Researcher: Here is the starting design, a 73-residue minibinder, with its target, an EfeO-type cupredoxin-like domain-containing protein from Alteromonadales.

Target: MSRNRLALALCLACAPAIALETRSIVLKNHLFSPQSIVVPARQKIRLVIENQDPAAEEFDSFDLNREKVLFPGRKSVIYIGPLEPGEYSFFGEFSPNTARGVVIAREELHAP

Starting design: QDSQERILSRLREKILRRIEEKIRALANAEDLTPEEIEEAEEELEEDIEDLPELFPFMAEYMLRRMRRELEQQ

Predicted starting complex, target first:
């Protein structure tokens, strides 16, 4: 009887409330800052993008296969990964020559 | 001013097309793994979250339609 309840309790106790790795990006004056964002590879990553410009924009990336509207004066949250190690470019749909950046996924140095 | 409206108009078209494409892809997802389905559903949900801000008159449209239906009874 109690073995099933114990297994459920262990699963709930082992369900981690792990905060995802988070990175913040600001769009201002048609520029993403920082332009280069390092993340650990093979993990889901939370990106917080704040549009400080007065016009709407769109975060766009062929490499990440992600698109997200960036409303003026708002923070937008997207999730990316898990990513294999590599470089994943992104841009602003309406200012693609200036609003650009890259996500760099790297292996973490530590792991026994 | 006019460029902001053009941007919003373009975003409205793009997000509706994107949502439709993702719904269609999920409907035809015989070969997708459970992980791929979950990821696609998450991405679709992120797009749907933008709809109220892109279409601020959606609730007014629904209220107007409901009022019209009541008047026909």
């Amino acid at each position: 009887m109690s073995r099933n309840r114990l297994a459920l309790a262990l699963c709930l106790a082992c369900a981690p409330a792990i905060a995802l790795e988070t990175r913040s990006i600001v769009l201002k004056n048609h520029l993403f800052s920082p332009q280069s964002i390092v993340v650990p590879a093979r993990q889901k990553i939370r990106l917080v993008i704040e549009n400080q410009d007065p016009a709407a924009e769109e975060f766009d990336s062929f490499d990440l296969n992600r698109e997200k509207v960036l409303f003026p004066g708002r923070k937008s949250v997207i999730y990316i990964g898990p990513l294999e190690p590599g470089e994943y470019s992104f841009f602003g749909e309406f200012s693609p020559n200036t609003a650009r950046g890259v996500v760099i996924a790297r292996e973490e140095l530590h792991a026994p | 001013q006019d460029s902001q409206e053009r941007i919003l108009s373009r975003l409205r078209e793009k997000i509706l097309r994107r949502i439709e494409e993702k719904i269609r892809a999920l409907a035809n997802a015989e070969d997708l793994t459970p992980e791929e389905i979950e990821e696609a559903e998450e991405e679709l949900e992120e797009d749907i979250e933008d709809l109220p801000e892109l279409f601020p008159f959606m609730a007014e449209y629904m209220l107007r339609r409901m009022r019209r239906e009541l008047e026909q009874q």

How does it sit?

Modeller: Two helices lie across the target's strands and loops. On the first, Ile7 and Leu11 touch target Phe94, while Lys14 and Arg18 pair with target glutamates. The second offers acidic side chains to target Lys44, Arg66, Lys68 and Arg74. All structures and changes in binding discussed here are computed, with no measurement to confirm them.

Researcher: What does L11E/E43K do? Binder Leu11 rests against target Glu58, Val69 and Phe94, and binder Glu43 against target Arg66.

Modeller: It is expected to be a much weaker binder. The pose shifts, with Glu11 against target Val69 and Phe71, and Lys43 near Arg66. Both substitutions plausibly bring like charges together in the original pose.

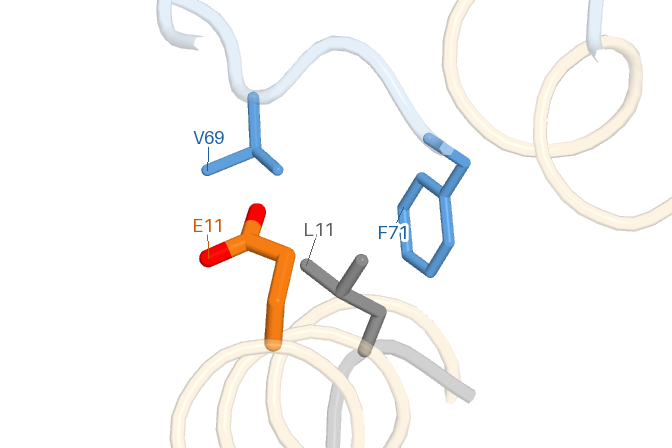
L11E near target Val69 and Phe71, with the old binder overlaid on the new pose (old side chain gray, new orange, target residues blue). Dashes in these pictures mark polar contacts in a single prediction; the text follows the consensus of the predictions, so the two can differ.

Researcher: And K14R/D47Q? Lys14 forms salt bridges with target Glu58 and Glu93; Asp47 grazes target Glu67.

Modeller: By the model, it is far less likely to bind, and no reliable pose emerges. Arginine keeps the charge but may fit poorly, though either substitution could be responsible.

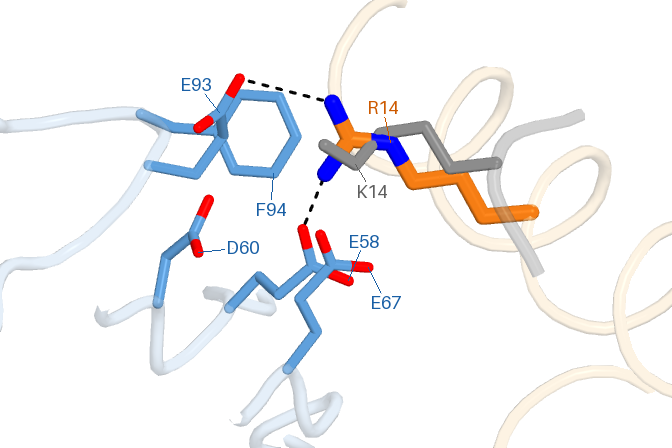
K14R amid target Glu58, Asp60, Glu67, Glu93 and Phe94.

Researcher: R10A/E42P? Arg10 pairs with target Glu93 and touches Phe94; Glu42 pairs with target Lys44.

Modeller: Expect a weaker binder. Ala10 still touches Phe94, but both salt bridges disappear, as does binder Glu46's backbone hydrogen bond to target Lys68. Proline may also disturb the helix.

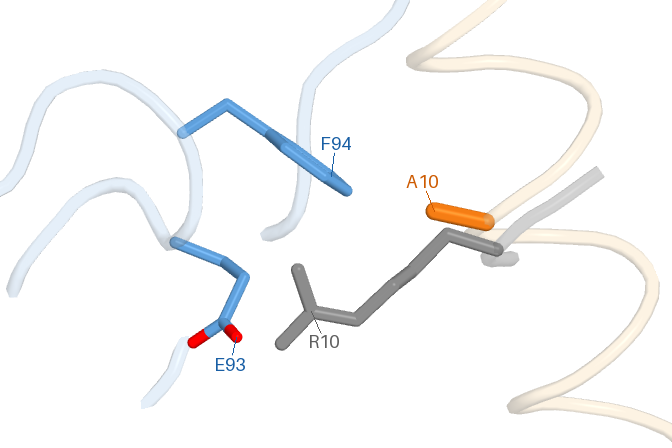
R10A beside target Glu93 and Phe94.

Researcher: What about L8Y/L11F/L54Y? Leu8 brushes target Ala56, Leu11 meets target Glu58, Val69 and Phe94, and Leu54 leans on target Phe71.

Modeller: Binding is far less likely, by the model, which cannot place this design with confidence. The aromatic rings may be too bulky where leucines fitted.

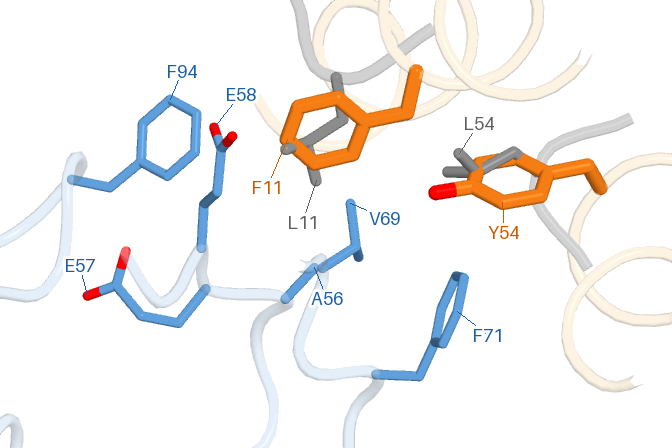
L11F and L54Y with target Ala56, Glu58, Val69, Phe71 and Phe94.

Researcher: F57E changes a binder loop residue with no steady target contact. What happens?

Modeller: This is expected to be a stronger binder and becomes the current lead. Glu57 makes no steady contact either, although binder Glu42 now touches target Tyr79. The contacts don't really explain the gain.

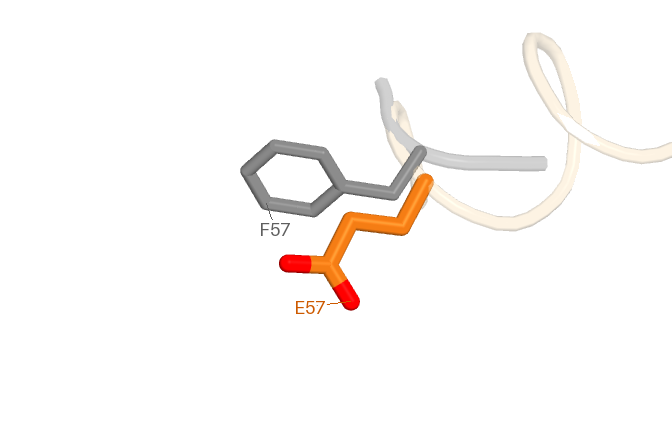
F57E, with no target residue close enough to draw.

Researcher: On that lead, L16R/K22R/E46Q? Leu16 has no lasting contact, Lys22 sits near target Arg66, and Glu46 pairs with Arg66 and makes a backbone hydrogen bond to target Lys68.

Modeller: The prediction is a much weaker binder, without a dependable pose. Neutral glutamine cannot keep Glu46's salt bridge, a possible cause, but the substitutions aren't separated.

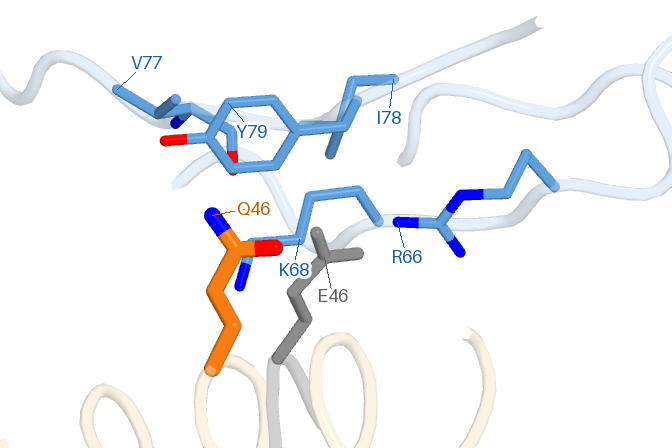
E46Q overlaid on the earlier pose, near target Arg66, Lys68 and Ile78.

Researcher: R18K/E49R/L54N? Arg18 bridges target Glu58 and Glu67, Glu49 has no regular partner, and Leu54 touches target Phe71.

Modeller: It is much less likely to bind, by the model, and its placement is uncertain. Lysine's shorter reach, added positive charge or lost hydrophobic packing could each contribute.

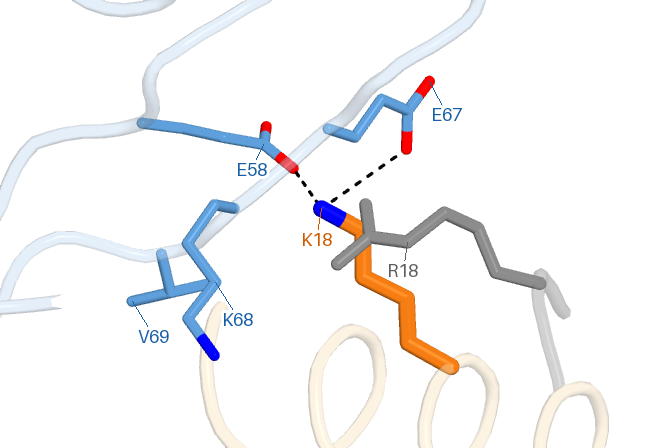
R18K near target Glu58, Glu67, Lys68 and Val69.

Researcher: How does I7E/E42K/L54T fare? Ile7 contacts target Ala56 and Phe94, Glu42 target Lys44 and Tyr79, and Leu54 target Phe71.

Modeller: It is expected to be a far weaker binder, with no convincing pose. Hydrophobic contacts turn polar, and Lys42 would probably repel Lys44.

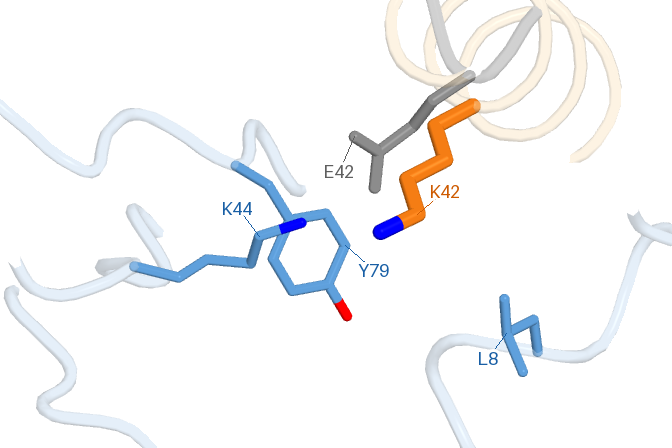
E42K beside target Leu8, Lys44 and Tyr79.

Researcher: And R18E alone, replacing the arginine that pairs with target Glu58 and Glu67?

Modeller: Far less likely to bind, by the model. No pose is trustworthy. A glutamate facing those glutamates presumably turns attraction into repulsion, and here the substitution is isolated.

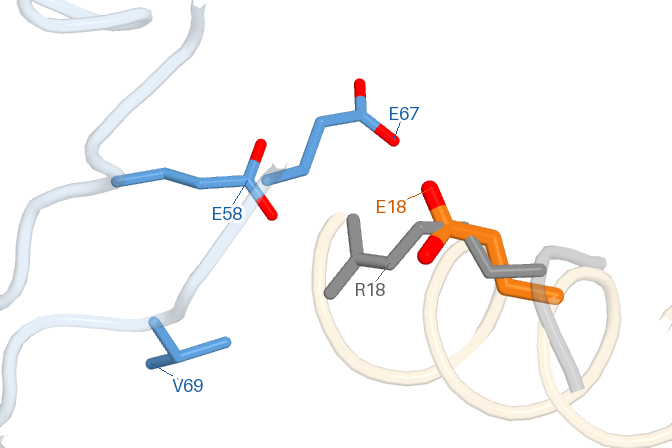
R18E overlaid on the earlier pose, near target Glu58, Glu67 and Val69.

Researcher: R10Y? In the current lead, Arg10 just rests on target Phe94.

Modeller: A weaker binder is expected. Tyr10 keeps that contact and hydrogen-bonds to target Glu93, while binder Lys14 loses its packing against Glu93. Positive charge may suit this acidic neighborhood better than an extra hydrogen bond.

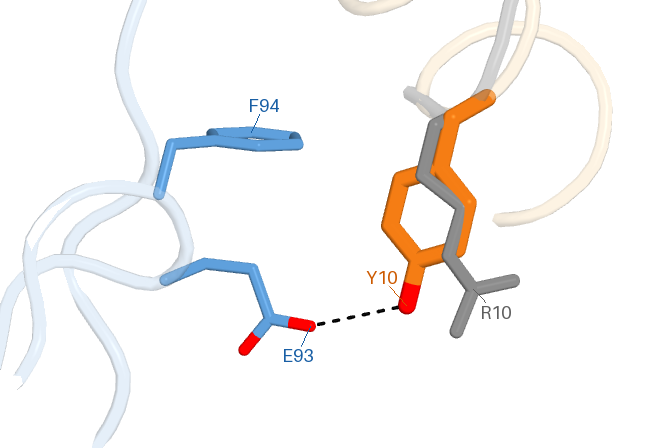
R10Y beside target Glu93 and Phe94.

Researcher: What of R18F/K22R/E53R? Arg18 pairs with target Glu58 and Glu67, Lys22 is near target Arg66, and Glu53 touches target Phe71 and pairs with Arg74.

Modeller: The model makes it much less likely to bind. In an altered pose, Phe18 meets target Val69 and Phe71, Arg22 approaches target Lys68, and Arg53 hydrogen-bonds to target Pro72's backbone. These apparently cannot replace the lost salt bridges.

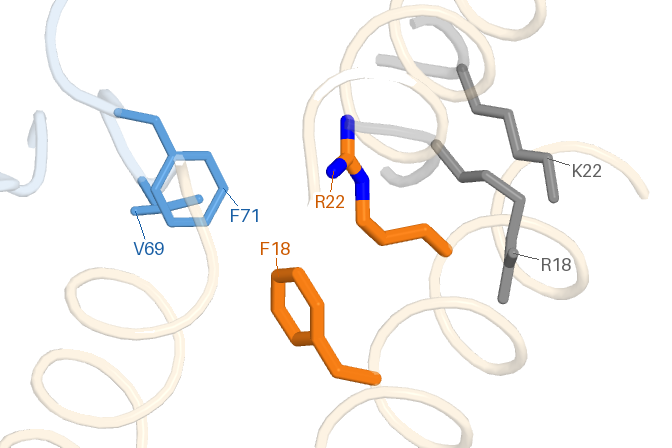
R18F and K22R with target Val69 and Phe71, the old binder overlaid on the new pose.

Researcher: I7L/L8E/D50A? Ile7 sits against target Ala56 and Phe94, Leu8 skims Ala56, and Asp50 pairs with target Lys68 and touches Phe71.

Modeller: This is expected to be a much weaker binder, and it finds no clear position. Losing Asp50's salt bridge could matter, as could reshaping the packing around position 7.

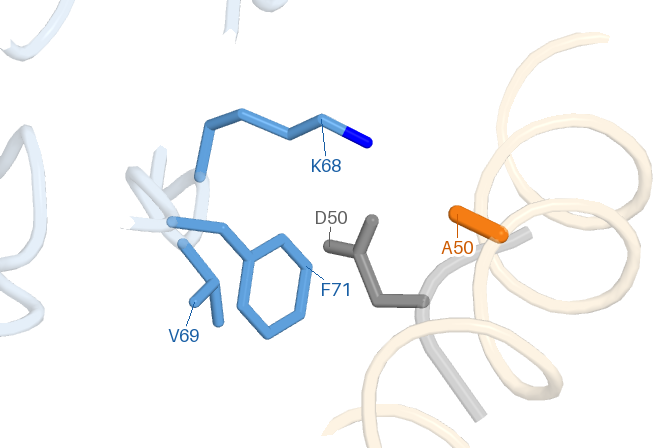
D50A overlaid on the earlier pose, near target Lys68, Val69 and Phe71.

Researcher: E39N/E43S/L63E? Glu43 lies against target Arg66; Glu39 and third-helix Leu63 have no steady target contact.

Modeller: It is more likely to bind, by the model, and becomes the current lead. Asn39 and Ser43 only graze Arg66, and Glu63 stays clear. Elsewhere, binder Glu42 gains a salt bridge to Arg66, Glu49 one to target Lys68, and Glu46 a hydrogen bond to target Tyr79's backbone. Smaller side chains may let the helix settle, but no single substitution can be credited.

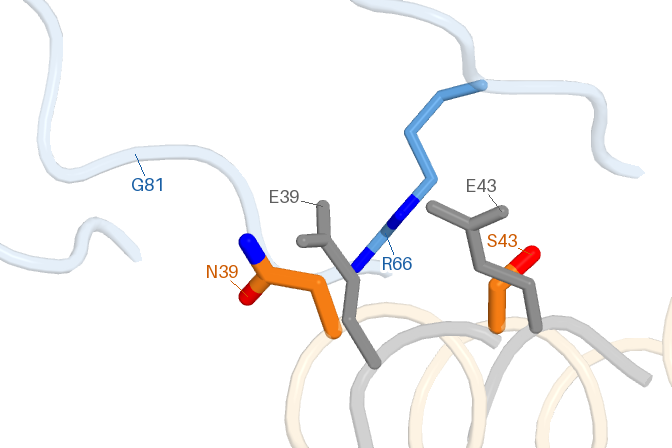
E43S and E39N near target Arg66 and Gly81.

Researcher: Then K22R/E42D? Lys22 now lacks a steady partner, while Glu42 pairs with target Lys44 and Arg66 and touches Tyr79.

Modeller: It is expected to be a stronger binder, so it takes over as the current lead. Arg22 hydrogen-bonds to target Asn65, including its backbone, and Asp42 keeps only the Lys44 bridge. Binder Asn39 also reaches Asn65's backbone, and Glu38 meets Lys44. That network may explain the gain, although K22R also appeared in much weaker predicted binders with other substitutions.

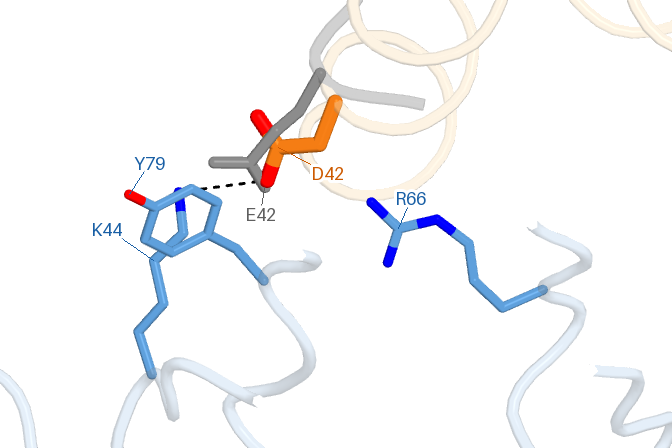
E42D beside target Lys44, Arg66 and Tyr79.

Researcher: R10Y/L54N, where Arg10 touches target Phe94 and Leu54 target Phe71?

Modeller: By the model, binding is much less likely, with no settled pose. R10Y was already unfavorable alone, and polar Asn54 probably adds to the cost by covering Phe71 poorly.

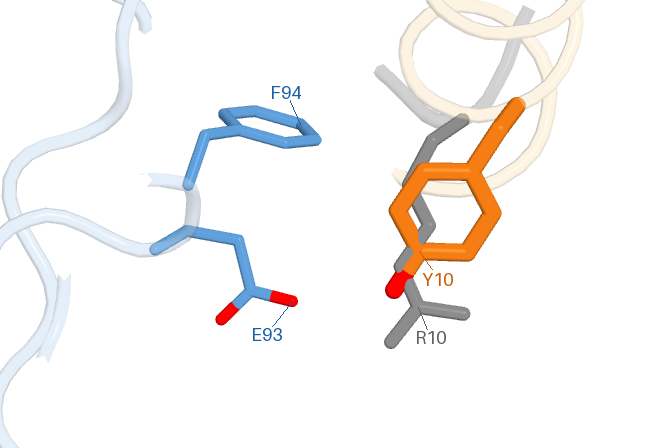
R10Y overlaid on the earlier pose, near target Glu93 and Phe94.

Researcher: D47L? Asp47 only brushes target Glu67.

Modeller: Expect a weaker binder. Leu47 makes similarly light contact, but binder Lys14 loses its bridge to Glu67, and Arg18 its bridge to target Glu58, despite gains around target Lys68. Asp47 may help position those basic side chains.

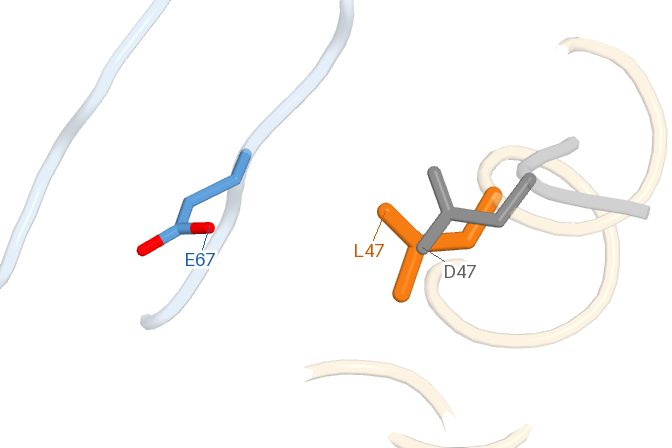
D47L beside target Glu67.

Researcher: A40T, at a second-helix position without steady target contact?

Modeller: It is about as likely to bind, by the model, so the current lead stays. Thr40 doesn't engage the target either, which probably explains the tolerance.

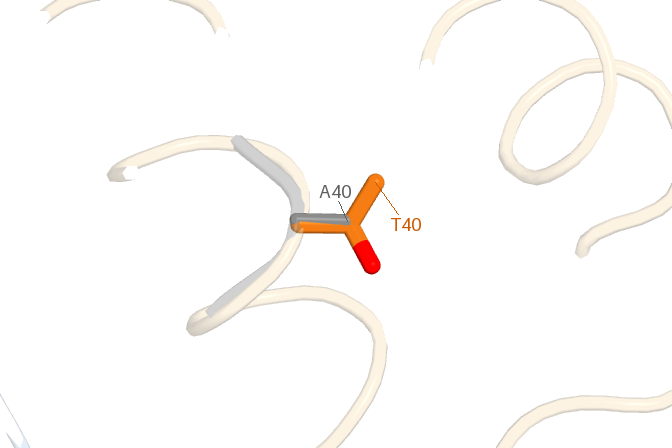
A40T, with no target residue within drawing range.

Researcher: And A40T/D47L together, with Ala40 off the interface and Asp47 grazing target Glu67?

Modeller: The pair is expected to make a weaker binder. Binder Lys14 again loses Glu67, and Arg22 loses target Asn65's backbone. Given the separate results, D47L is the likely cause.

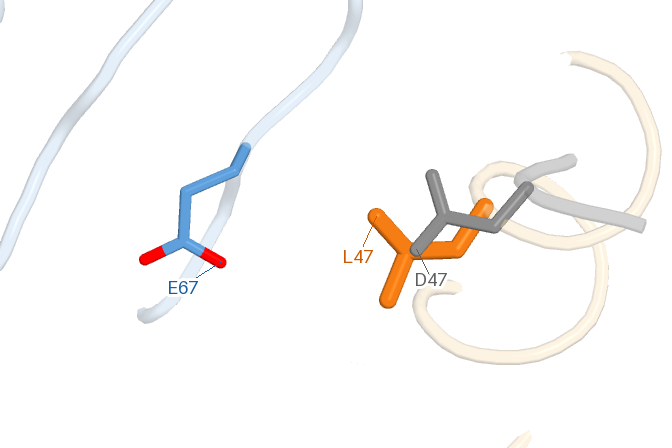
D47L near target Glu67, in the A40T/D47L design.

Researcher: What does I7A do? Ile7 nestles against target Ala56 and Phe94.

Modeller: It is far less likely to bind, by the model, and has no well-defined pose. Alanine is probably too small to fill that hydrophobic contact.

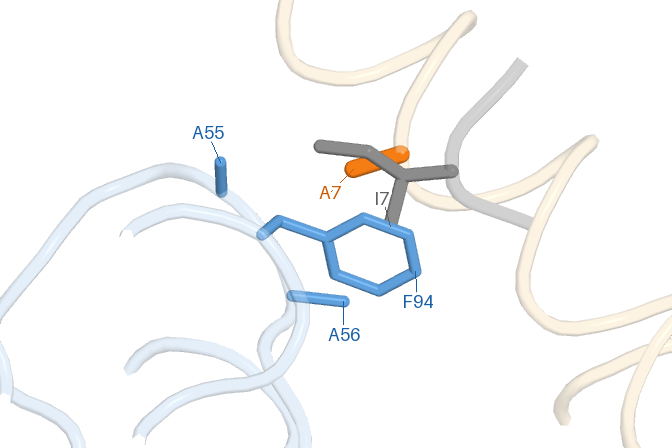
I7A near target Ala55, Ala56 and Phe94.

Researcher: Which design comes out best overall?

Modeller: The one carrying K22R/E39N/E42D/E43S/F57E/L63E. It is expected to be a much stronger binder than the start, and its interface is predicted with confidence.

Final design: QDSQERILSRLREKILRRIEERIRALANAEDLTPEEIENAEDSLEEDIEDLPELFPEMAEYMERRMRRELEQQ

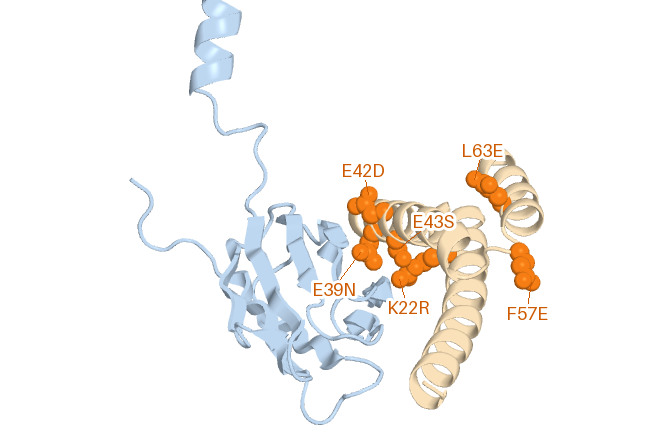
The final complex, with the target pale blue, the binder pale orange and substituted side chains as orange spheres.

Researcher: So what does this target want from a binder?

Modeller: The predictions favor matched charges around aliphatic packing. On the first helix, that means Ile7 and Leu11 against target Phe94, Arg10 nearby, Lys14 and Arg18 facing the acidic patch around target Glu58 and Glu67, and Arg22 reaching target Asn65.

On the second helix, they favor acids at 38 and 42 for target Lys44, at 46 for Arg66, at 50 for Lys68 and at 53 for Arg74. Small polar residues at 39 and 43 sit by target Arg66, and Leu54 covers target Phe71.

The clearest things to avoid, each seen alone, are reversing the charge at 18 and shrinking Ile7 to alanine, followed by tyrosine at 10 and leucine at 47. The other interface preferences rest on modelled contacts and combined substitutions, so they are less certain.